Scientist: The target is a Lar family restriction alleviation protein, and the binder is a 123-residue nanobody, with each chain numbered sequentially.

Target sequence: MSDTKLKPCPFCGYNKLKIDRKRKREGYTGLDDIVYYDTYSVRCPKCFSRGGAVGGRVLSRISYDGELPEWATTADELQAKAARAWNRRANND

Starting nanobody: QVQLVESGGGLVQPGGSLRLSCAASGFTFSKGSMTWVRQAPGKGPEWIATISSKGTTKYDDSTKGRFTISRDNAKNTLYLQMTSLKPEDTALYYCAKDWYFSMRYGSFLSSYRGPGTQVTVSS

Predicted structure:
Amino acid sequence: MSDTKLKPCPFCGYNKLKIDRKRKREGYTGLDDIVYYDTYSVRCPKCFSRGGAVGGRVLSRISYDGELPEWATTADELQAKAARAWNRRANND
Amino acid sequence: QVQLVESGGGLVQPGGSLRLSCAASGFTFSKGSMTWVRQAPGKGPEWIATISSKGTTKYDDSTKGRFTISRDNAKNTLYLQMTSLKPEDTALYYCAKDWYFSMRYGSFLSSYRGPGTQVTVSS
Repeated sequence: MSDTKLKPCPFCGYNKLKIDRKRKREGYTGLDDIVYYDTYSVRCPKCFSRGGAVGGRVLSRISYDGELPEWATTADELQAKAARAWNRRANND
Repeated sequence: QVQLVESGGGLVQPGGSLRLSCAASGFTFSKGSMTWVRQAPGKGPEWIATISSKGTTKYDDSTKGRFTISRDNAKNTLYLQMTSLKPEDTALYYCAKDWYFSMRYGSFLSSYRGPGTQVTVSS
């Protein structure tokens, strides 16, 4: 995975940003892996601005069961997407 | 394009045996979990068994001990060996890729499933 660095808050300039996760249990596989629906977003804790939320289905034991199902994603992928959504609010370069 | 095609169904007397096959193509069969599901007329789909890419199995309690799921990765084929068949086993049997149960919808979801093969158990 390439590095996706968080740009400073475009409203207040603060640079110690947070990545929030909301997790809901959505279901289970036939092998009792838990299927979660996770939503990630970046937040500035100083001014409380928030980047676009991105969500997806995450399995509890992906590496144990071979290839990722087509309907599933990973925490790393969601975090990268949330970081890109946050960074799009920076200047137009 | 993922394709799953079941075969081996038919009419059998109570106490009999059948072996179902599911021929798979269009994906890396050896790297995925596979599931058998059945559906009787007027009923919702019923999960039977799942087998992982590495051969770990799990069965629904109603068929445990009578049905055996297996796979042959060299032939891209999933199997269900059924024994001691009962009239209540009468259903359309199909295989599914990436099956999971959704608590939100109260139903199963899968990436792909086949059209099924009919099993009828009657005297």

Where is the site?

Colleague: It mainly covers target E26 to D32, strand residues V35 and R57, and an acidic loop around E67 to W71. All structures and effects here come from a prediction model, and real binding may differ. The nanobody's CDR3 runs along the target's E26 to Y28 strand and reaches W71, while CDR2 meets the target's turn at G30 and L31.

Scientist: What happens with Y100→V and F101→M in CDR3?

Colleague: That variant is expected to be a weaker binder. Y100 rests against target T29, V35 and W71 and hydrogen bonds to R57. The smaller valine touches G27 but gives up T29 and R57. M101 keeps the backbone pairing with target Y28, though either substitution could contribute. The starting design remains the current lead.

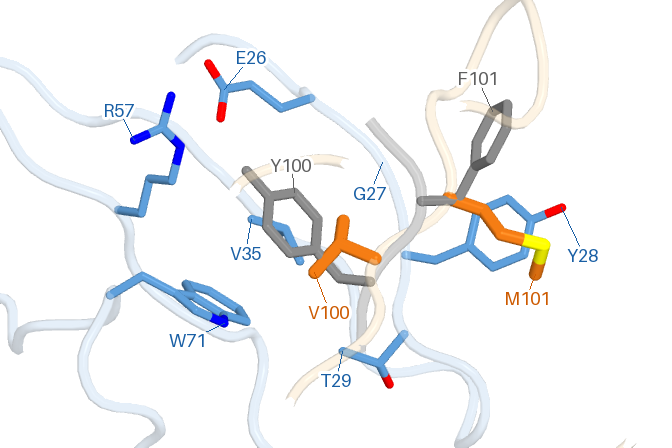
Y100→V and F101→M near target Y28, V35 and R57, with old side chains gray, new ones orange and target residues blue. Dashes in these pictures mark polar contacts in a single prediction; the description keeps to bonds found in a majority of the models.

Scientist: And D98→Y, also in CDR3?

Colleague: It is predicted to be tolerated, with no real gain, so it is not kept. Tyrosine preserves the aspartate's contacts with target P69 and W71 and adds Y64 and E67. However, binder K31 loses its backbone hydrogen bond to target E67, which may offset the additions.

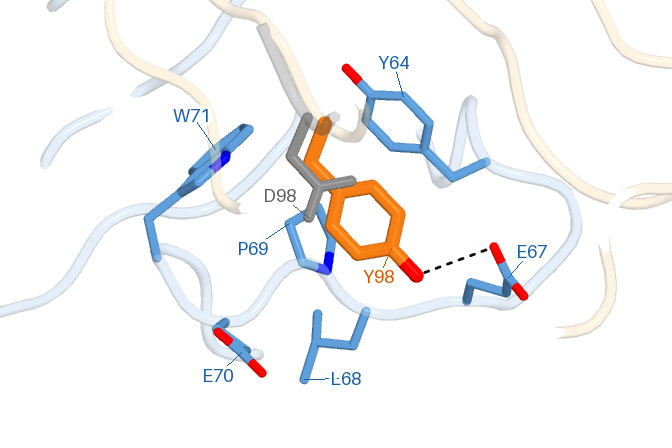
D98→Y beside target Y64, E67, P69 and W71.

Scientist: What if D98→Y comes with T50→I in CDR2?

Colleague: The pair is predicted to be severely damaging and is dropped. No reliable pose emerges. Since D98→Y alone is tolerated, suspicion falls on isoleucine or the combination. T50 sits against target G30 and L31, where a larger side chain may not fit.

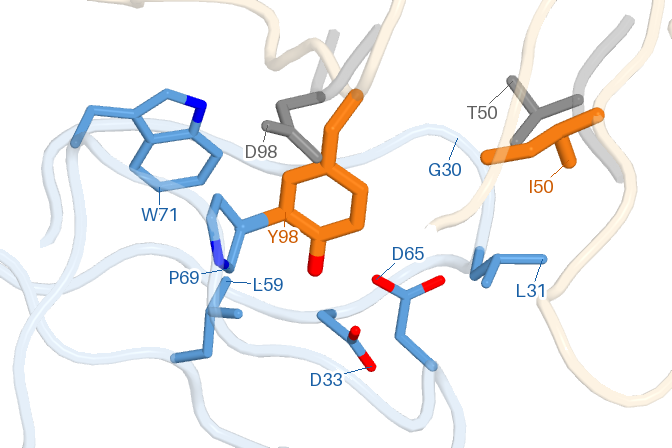
T50→I and D98→Y with target G30, L31, P69 and W71.

Scientist: How does K58→R in CDR2 fare?

Colleague: This is expected to be a stronger binder, and it becomes the current lead. Both side chains lie against target L31 and D32. Arginine trades the lysine's salt bridge with D32 for a hydrogen bond to the G30 backbone, and binder S52 now touches target L31. The broad guanidinium group may suit this turn better.

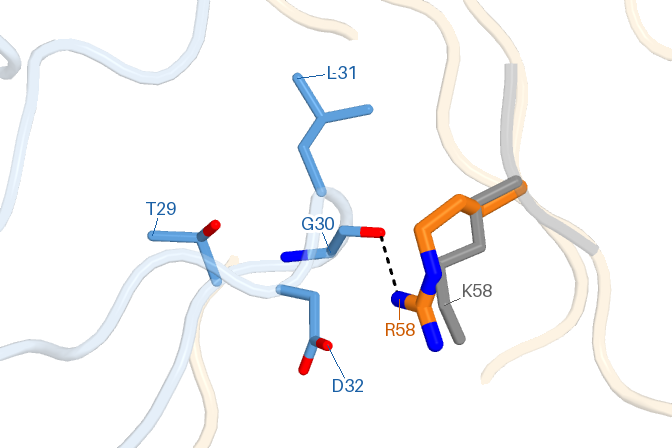
K58→R at target G30, L31 and D32.

Scientist: What about Y100→W with R104→K, both in CDR3?

Colleague: Predicted binding is about the same, so neither is carried forward. Tryptophan keeps the tyrosine's neighbours and adds target E26, but loses the hydrogen bond to R57. Meanwhile K104 only grazes target E26, which R104 leans on. Gains and losses may cancel.

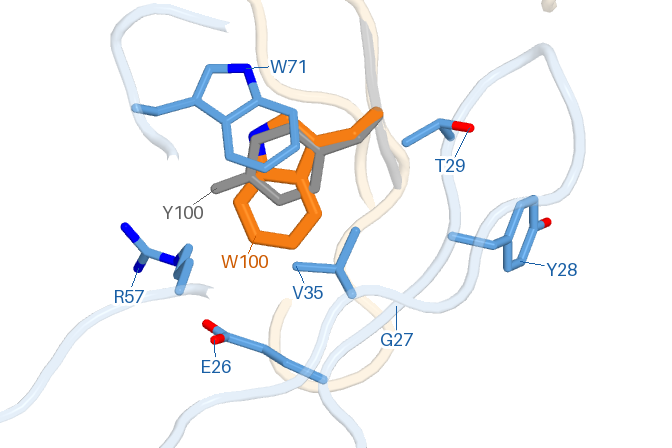
Y100→W among target E26, T29, V35, R57 and W71.

Scientist: And D98→S?

Colleague: It is predicted to be damaging, so aspartate stays. Serine retains the backbone hydrogen bond to target W71 and bonds to E70, but no longer nestles against P69 and W71. Binder K97 and S111 also engage target E70, while binder Y112 loses its bond there. The new polar contacts apparently cannot make up for the lost fit.

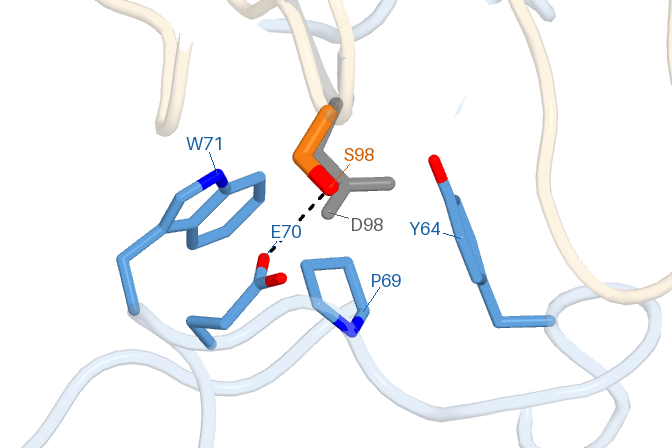
D98→S beside target P69, E70 and W71.

Scientist: What does Y100→D do?

Colleague: The variant is expected to be a far weaker binder, with no dependable placement, and is discarded. A short, charged side chain probably cannot cover the largely nonpolar surface that tyrosine occupies between target T29, V35 and W71.

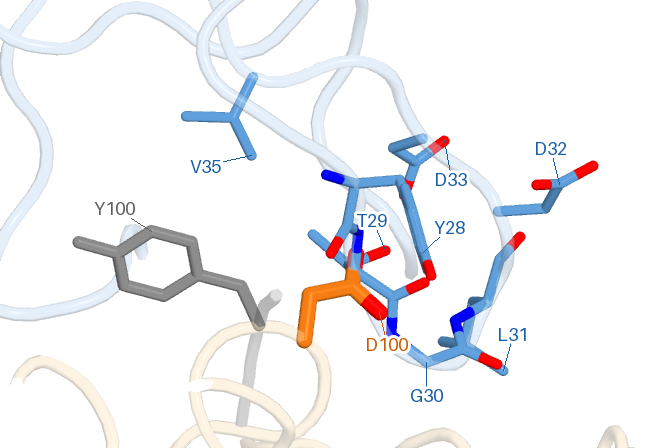
Y100→D laid onto the earlier design's pose, near target Y28, T29 and V35.

Scientist: Suppose R58→G is paired with S102→D in CDR3.

Colleague: Together they are predicted to be damaging, and the current lead stands. Glycine gives up the hydrogen bond to target G30 and most contact with the turn. D102 puts a negative charge near target E26, which serine only brushes, although binder R104 gains a salt bridge to that glutamate. Either substitution could be responsible.

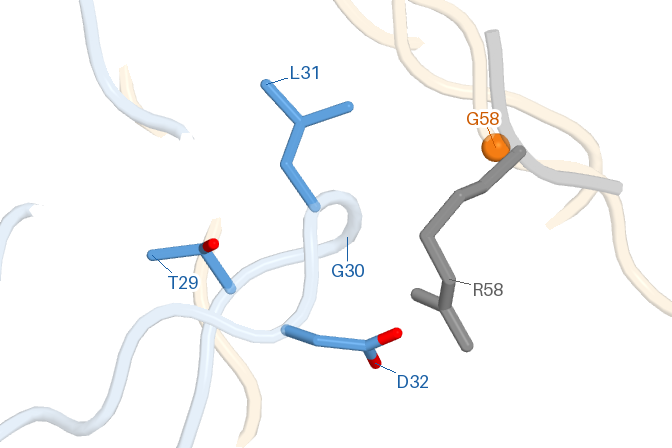
R58→G at target G30, L31 and D32.

Scientist: What comes of G32→M in CDR1 with D98→V?

Colleague: A much weaker binder is expected, so both are left behind. The complex has no trustworthy pose, so contacts cannot settle the cause. Binder G32 has no consistent target partner, but methionine might distort its loop, or branched valine might fit poorly against target P69 and W71.

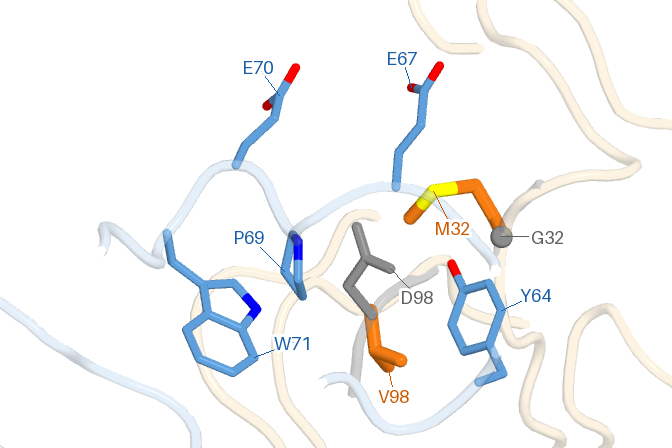
G32→M and D98→V laid onto the earlier design's pose, near target Y64, P69 and W71.

Scientist: How about S33→E in CDR1 with Y100→W?

Colleague: That combination is predicted to be advantageous and becomes the current lead. Binder position 33 moves its contact from target Y64 to L31, despite the like charge of target D33 nearby. W100 exchanges the hydrogen bond to target R57 for wider coverage that includes E26. Tryptophan brings no gain alongside R104→K, so binder E33 may matter, but it is not isolated here.

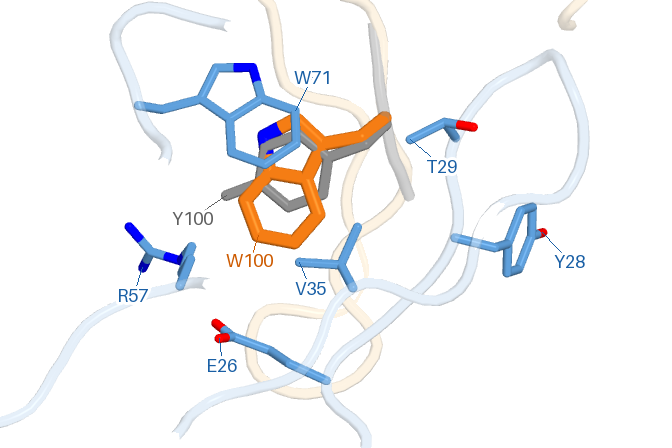
Y100→W against target E26, T29, V35, R57 and W71.

Scientist: And E33→D with W100→Y?

Colleague: This variant is expected to be a weaker binder and is set aside. The shorter aspartate forms a salt bridge with target R61, but loses L31 and remains near target D33. Tyrosine recovers the hydrogen bond to target R57 while covering less of E26 and R57. Close fit may count for more here than the added polar bonds.

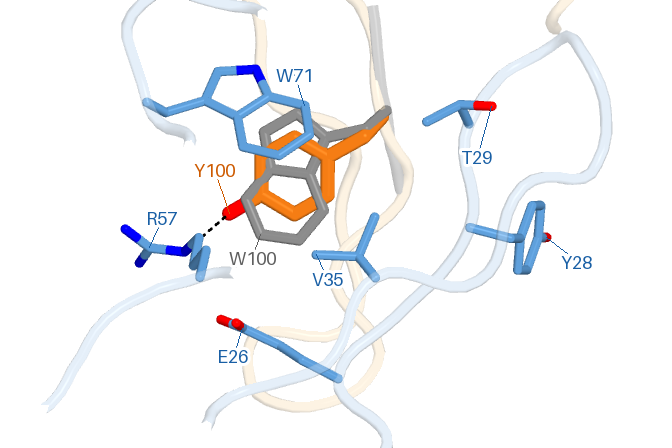
W100→Y near target E26, V35, R57 and W71.

Scientist: What does S111→D in CDR3 do?

Colleague: The substitution is predicted to be tolerated, without enough change to replace the current lead. Serine only skims target E70 and W71, whereas aspartate hydrogen bonds to their backbone. Repulsion from the E70 side chain may cancel that benefit, and binder D98 also stops resting on target W71.

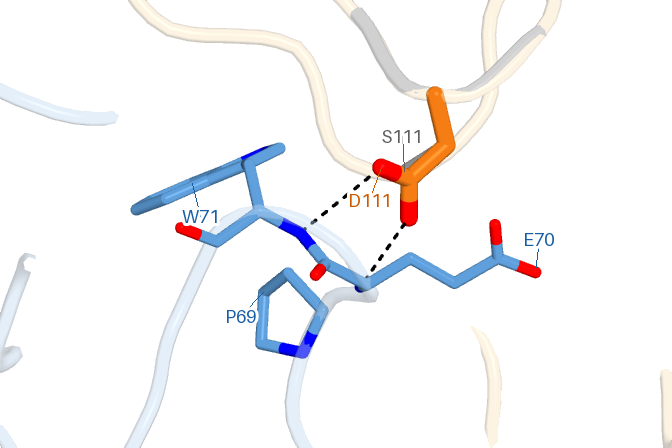
S111→D beside target P69, E70 and W71.

Scientist: How do F101→Y and S102→D fare together?

Colleague: They are expected to give a stronger binder, which becomes the current lead. Y101 holds target Y28 as phenylalanine does, and D102, like serine, hardly reaches target E26. The gains appear elsewhere: binder W100 meets target G27, and binder R104 forms a salt bridge with target E26. That bridge appears in both variants with S102→D, so aspartate may help position the arginine, though neither substitution is isolated.

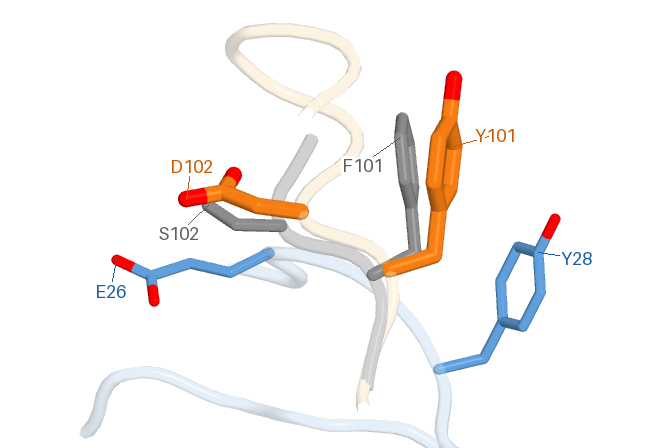
F101→Y and S102→D along target E26 and Y28.

Scientist: What about R58→F?

Colleague: It is predicted to be damaging, so arginine remains. Phenylalanine still lies against target L31 and D32, but cannot donate the hydrogen bond to the G30 backbone. Bulk alone seems insufficient at this turn.

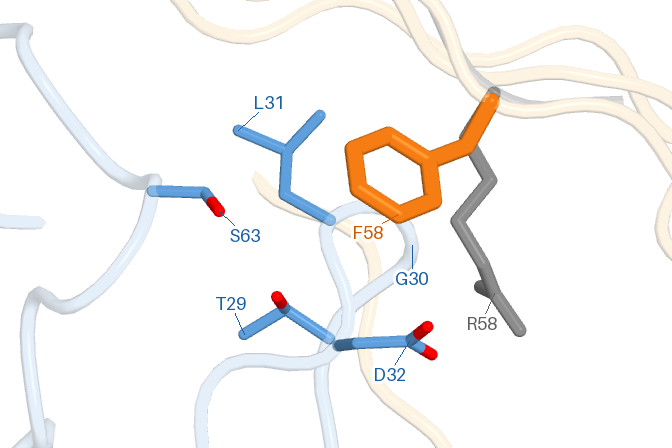
R58→F at target G30, L31 and D32.

Scientist: And Y101→M with D102→N?

Colleague: The result is expected to be a weaker binder, and neither is kept. Methionine preserves the contacts with target Y28, and asparagine stays at the fringe of E26. Binder R104, however, loses its salt bridge with target E26 and sits near the like charge of target K24. That fits a supporting role for D102, although losing the ring at 101 could also matter.

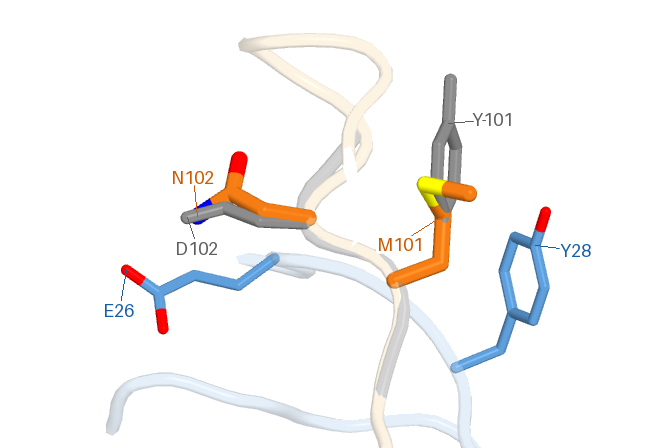
Y101→M and D102→N along target E26 and Y28.

Scientist: What happens with E33→S and W100→Y?

Colleague: Restoring those starting residues is predicted to be damaging, so the current lead holds. Serine nearly loses touch with target L31. Tyrosine hydrogen bonds to target E26 and R57, but lacks tryptophan's close fit over E26, G27 and R57. Again, broader contact seems preferable, with each position's share unknown.

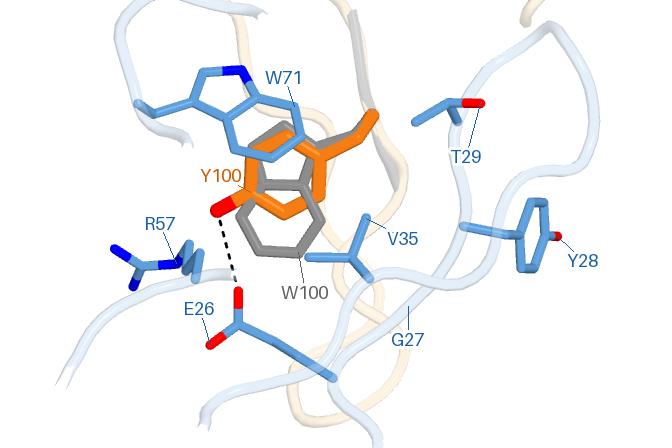
W100→Y among target E26, G27, R57 and W71.

Scientist: And W100→L?

Colleague: That is expected to be a far weaker binder, so tryptophan stays. Leucine retains only target W71, giving up E26, G27, T29, V35 and R57. Binder K31, E33 and D98 also lose contacts, suggesting that the large ring steadies the wider interface.

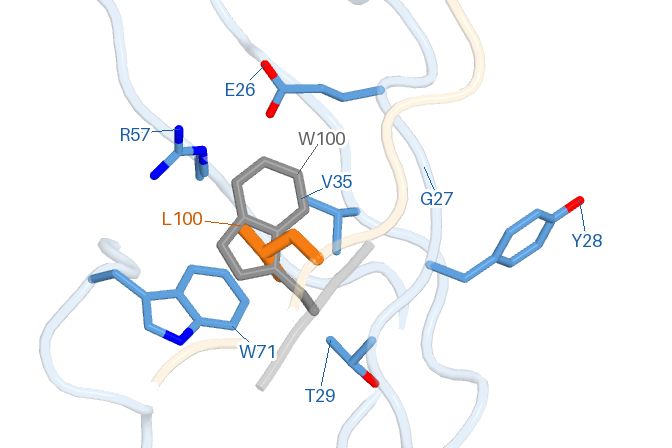
W100→L among target E26, T29, V35, R57 and W71.

Scientist: Which design comes out best overall?

Colleague: It is the one carrying S33→E, K58→R, Y100→W, F101→Y and S102→D. It is expected to be a far stronger binder than the start, and its interface is predicted with confidence.

Final nanobody: QVQLVESGGGLVQPGGSLRLSCAASGFTFSKGEMTWVRQAPGKGPEWIATISSKGTTRYDDSTKGRFTISRDNAKNTLYLQMTSLKPEDTALYYCAKDWWYDMRYGSFLSSYRGPGTQVTVSS

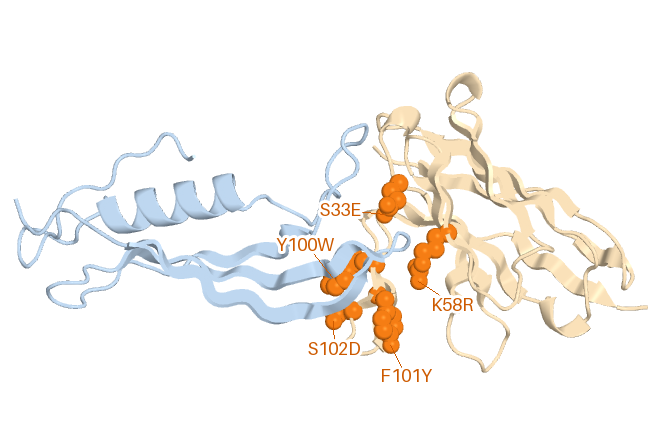
The whole final complex, with the target pale blue, the binder pale orange and side chains that differ from the start as orange spheres.

Scientist: So what does this target want from a binder?

Colleague: The predictions favor a large aromatic at binder position 100, spanning target T29, V35, R57 and W71, with tryptophan doing best when paired with binder E33. They favor backbone pairing from binder 101 and 103 to the target strand, with Y101 and D102 together and R104 bridging to target E26. At the target's G30 and L31 turn, they prefer arginine at 58, offering both contact and a hydrogen bond, with threonine retained at 50. Position 98 seems to need a side chain that fits against target P69 and W71, as aspartate or tyrosine does.

They argue against aliphatic or acidic residues at 100, phenylalanine at 58 and serine at 98. Glycine at 58, isoleucine at 50, valine at 98 and methionine at 32 or 101 are suspect too, though seen only in paired substitutions. Extra polar bonds to the acidic loop bring no predicted gain in themselves, so close fit is the thing to preserve.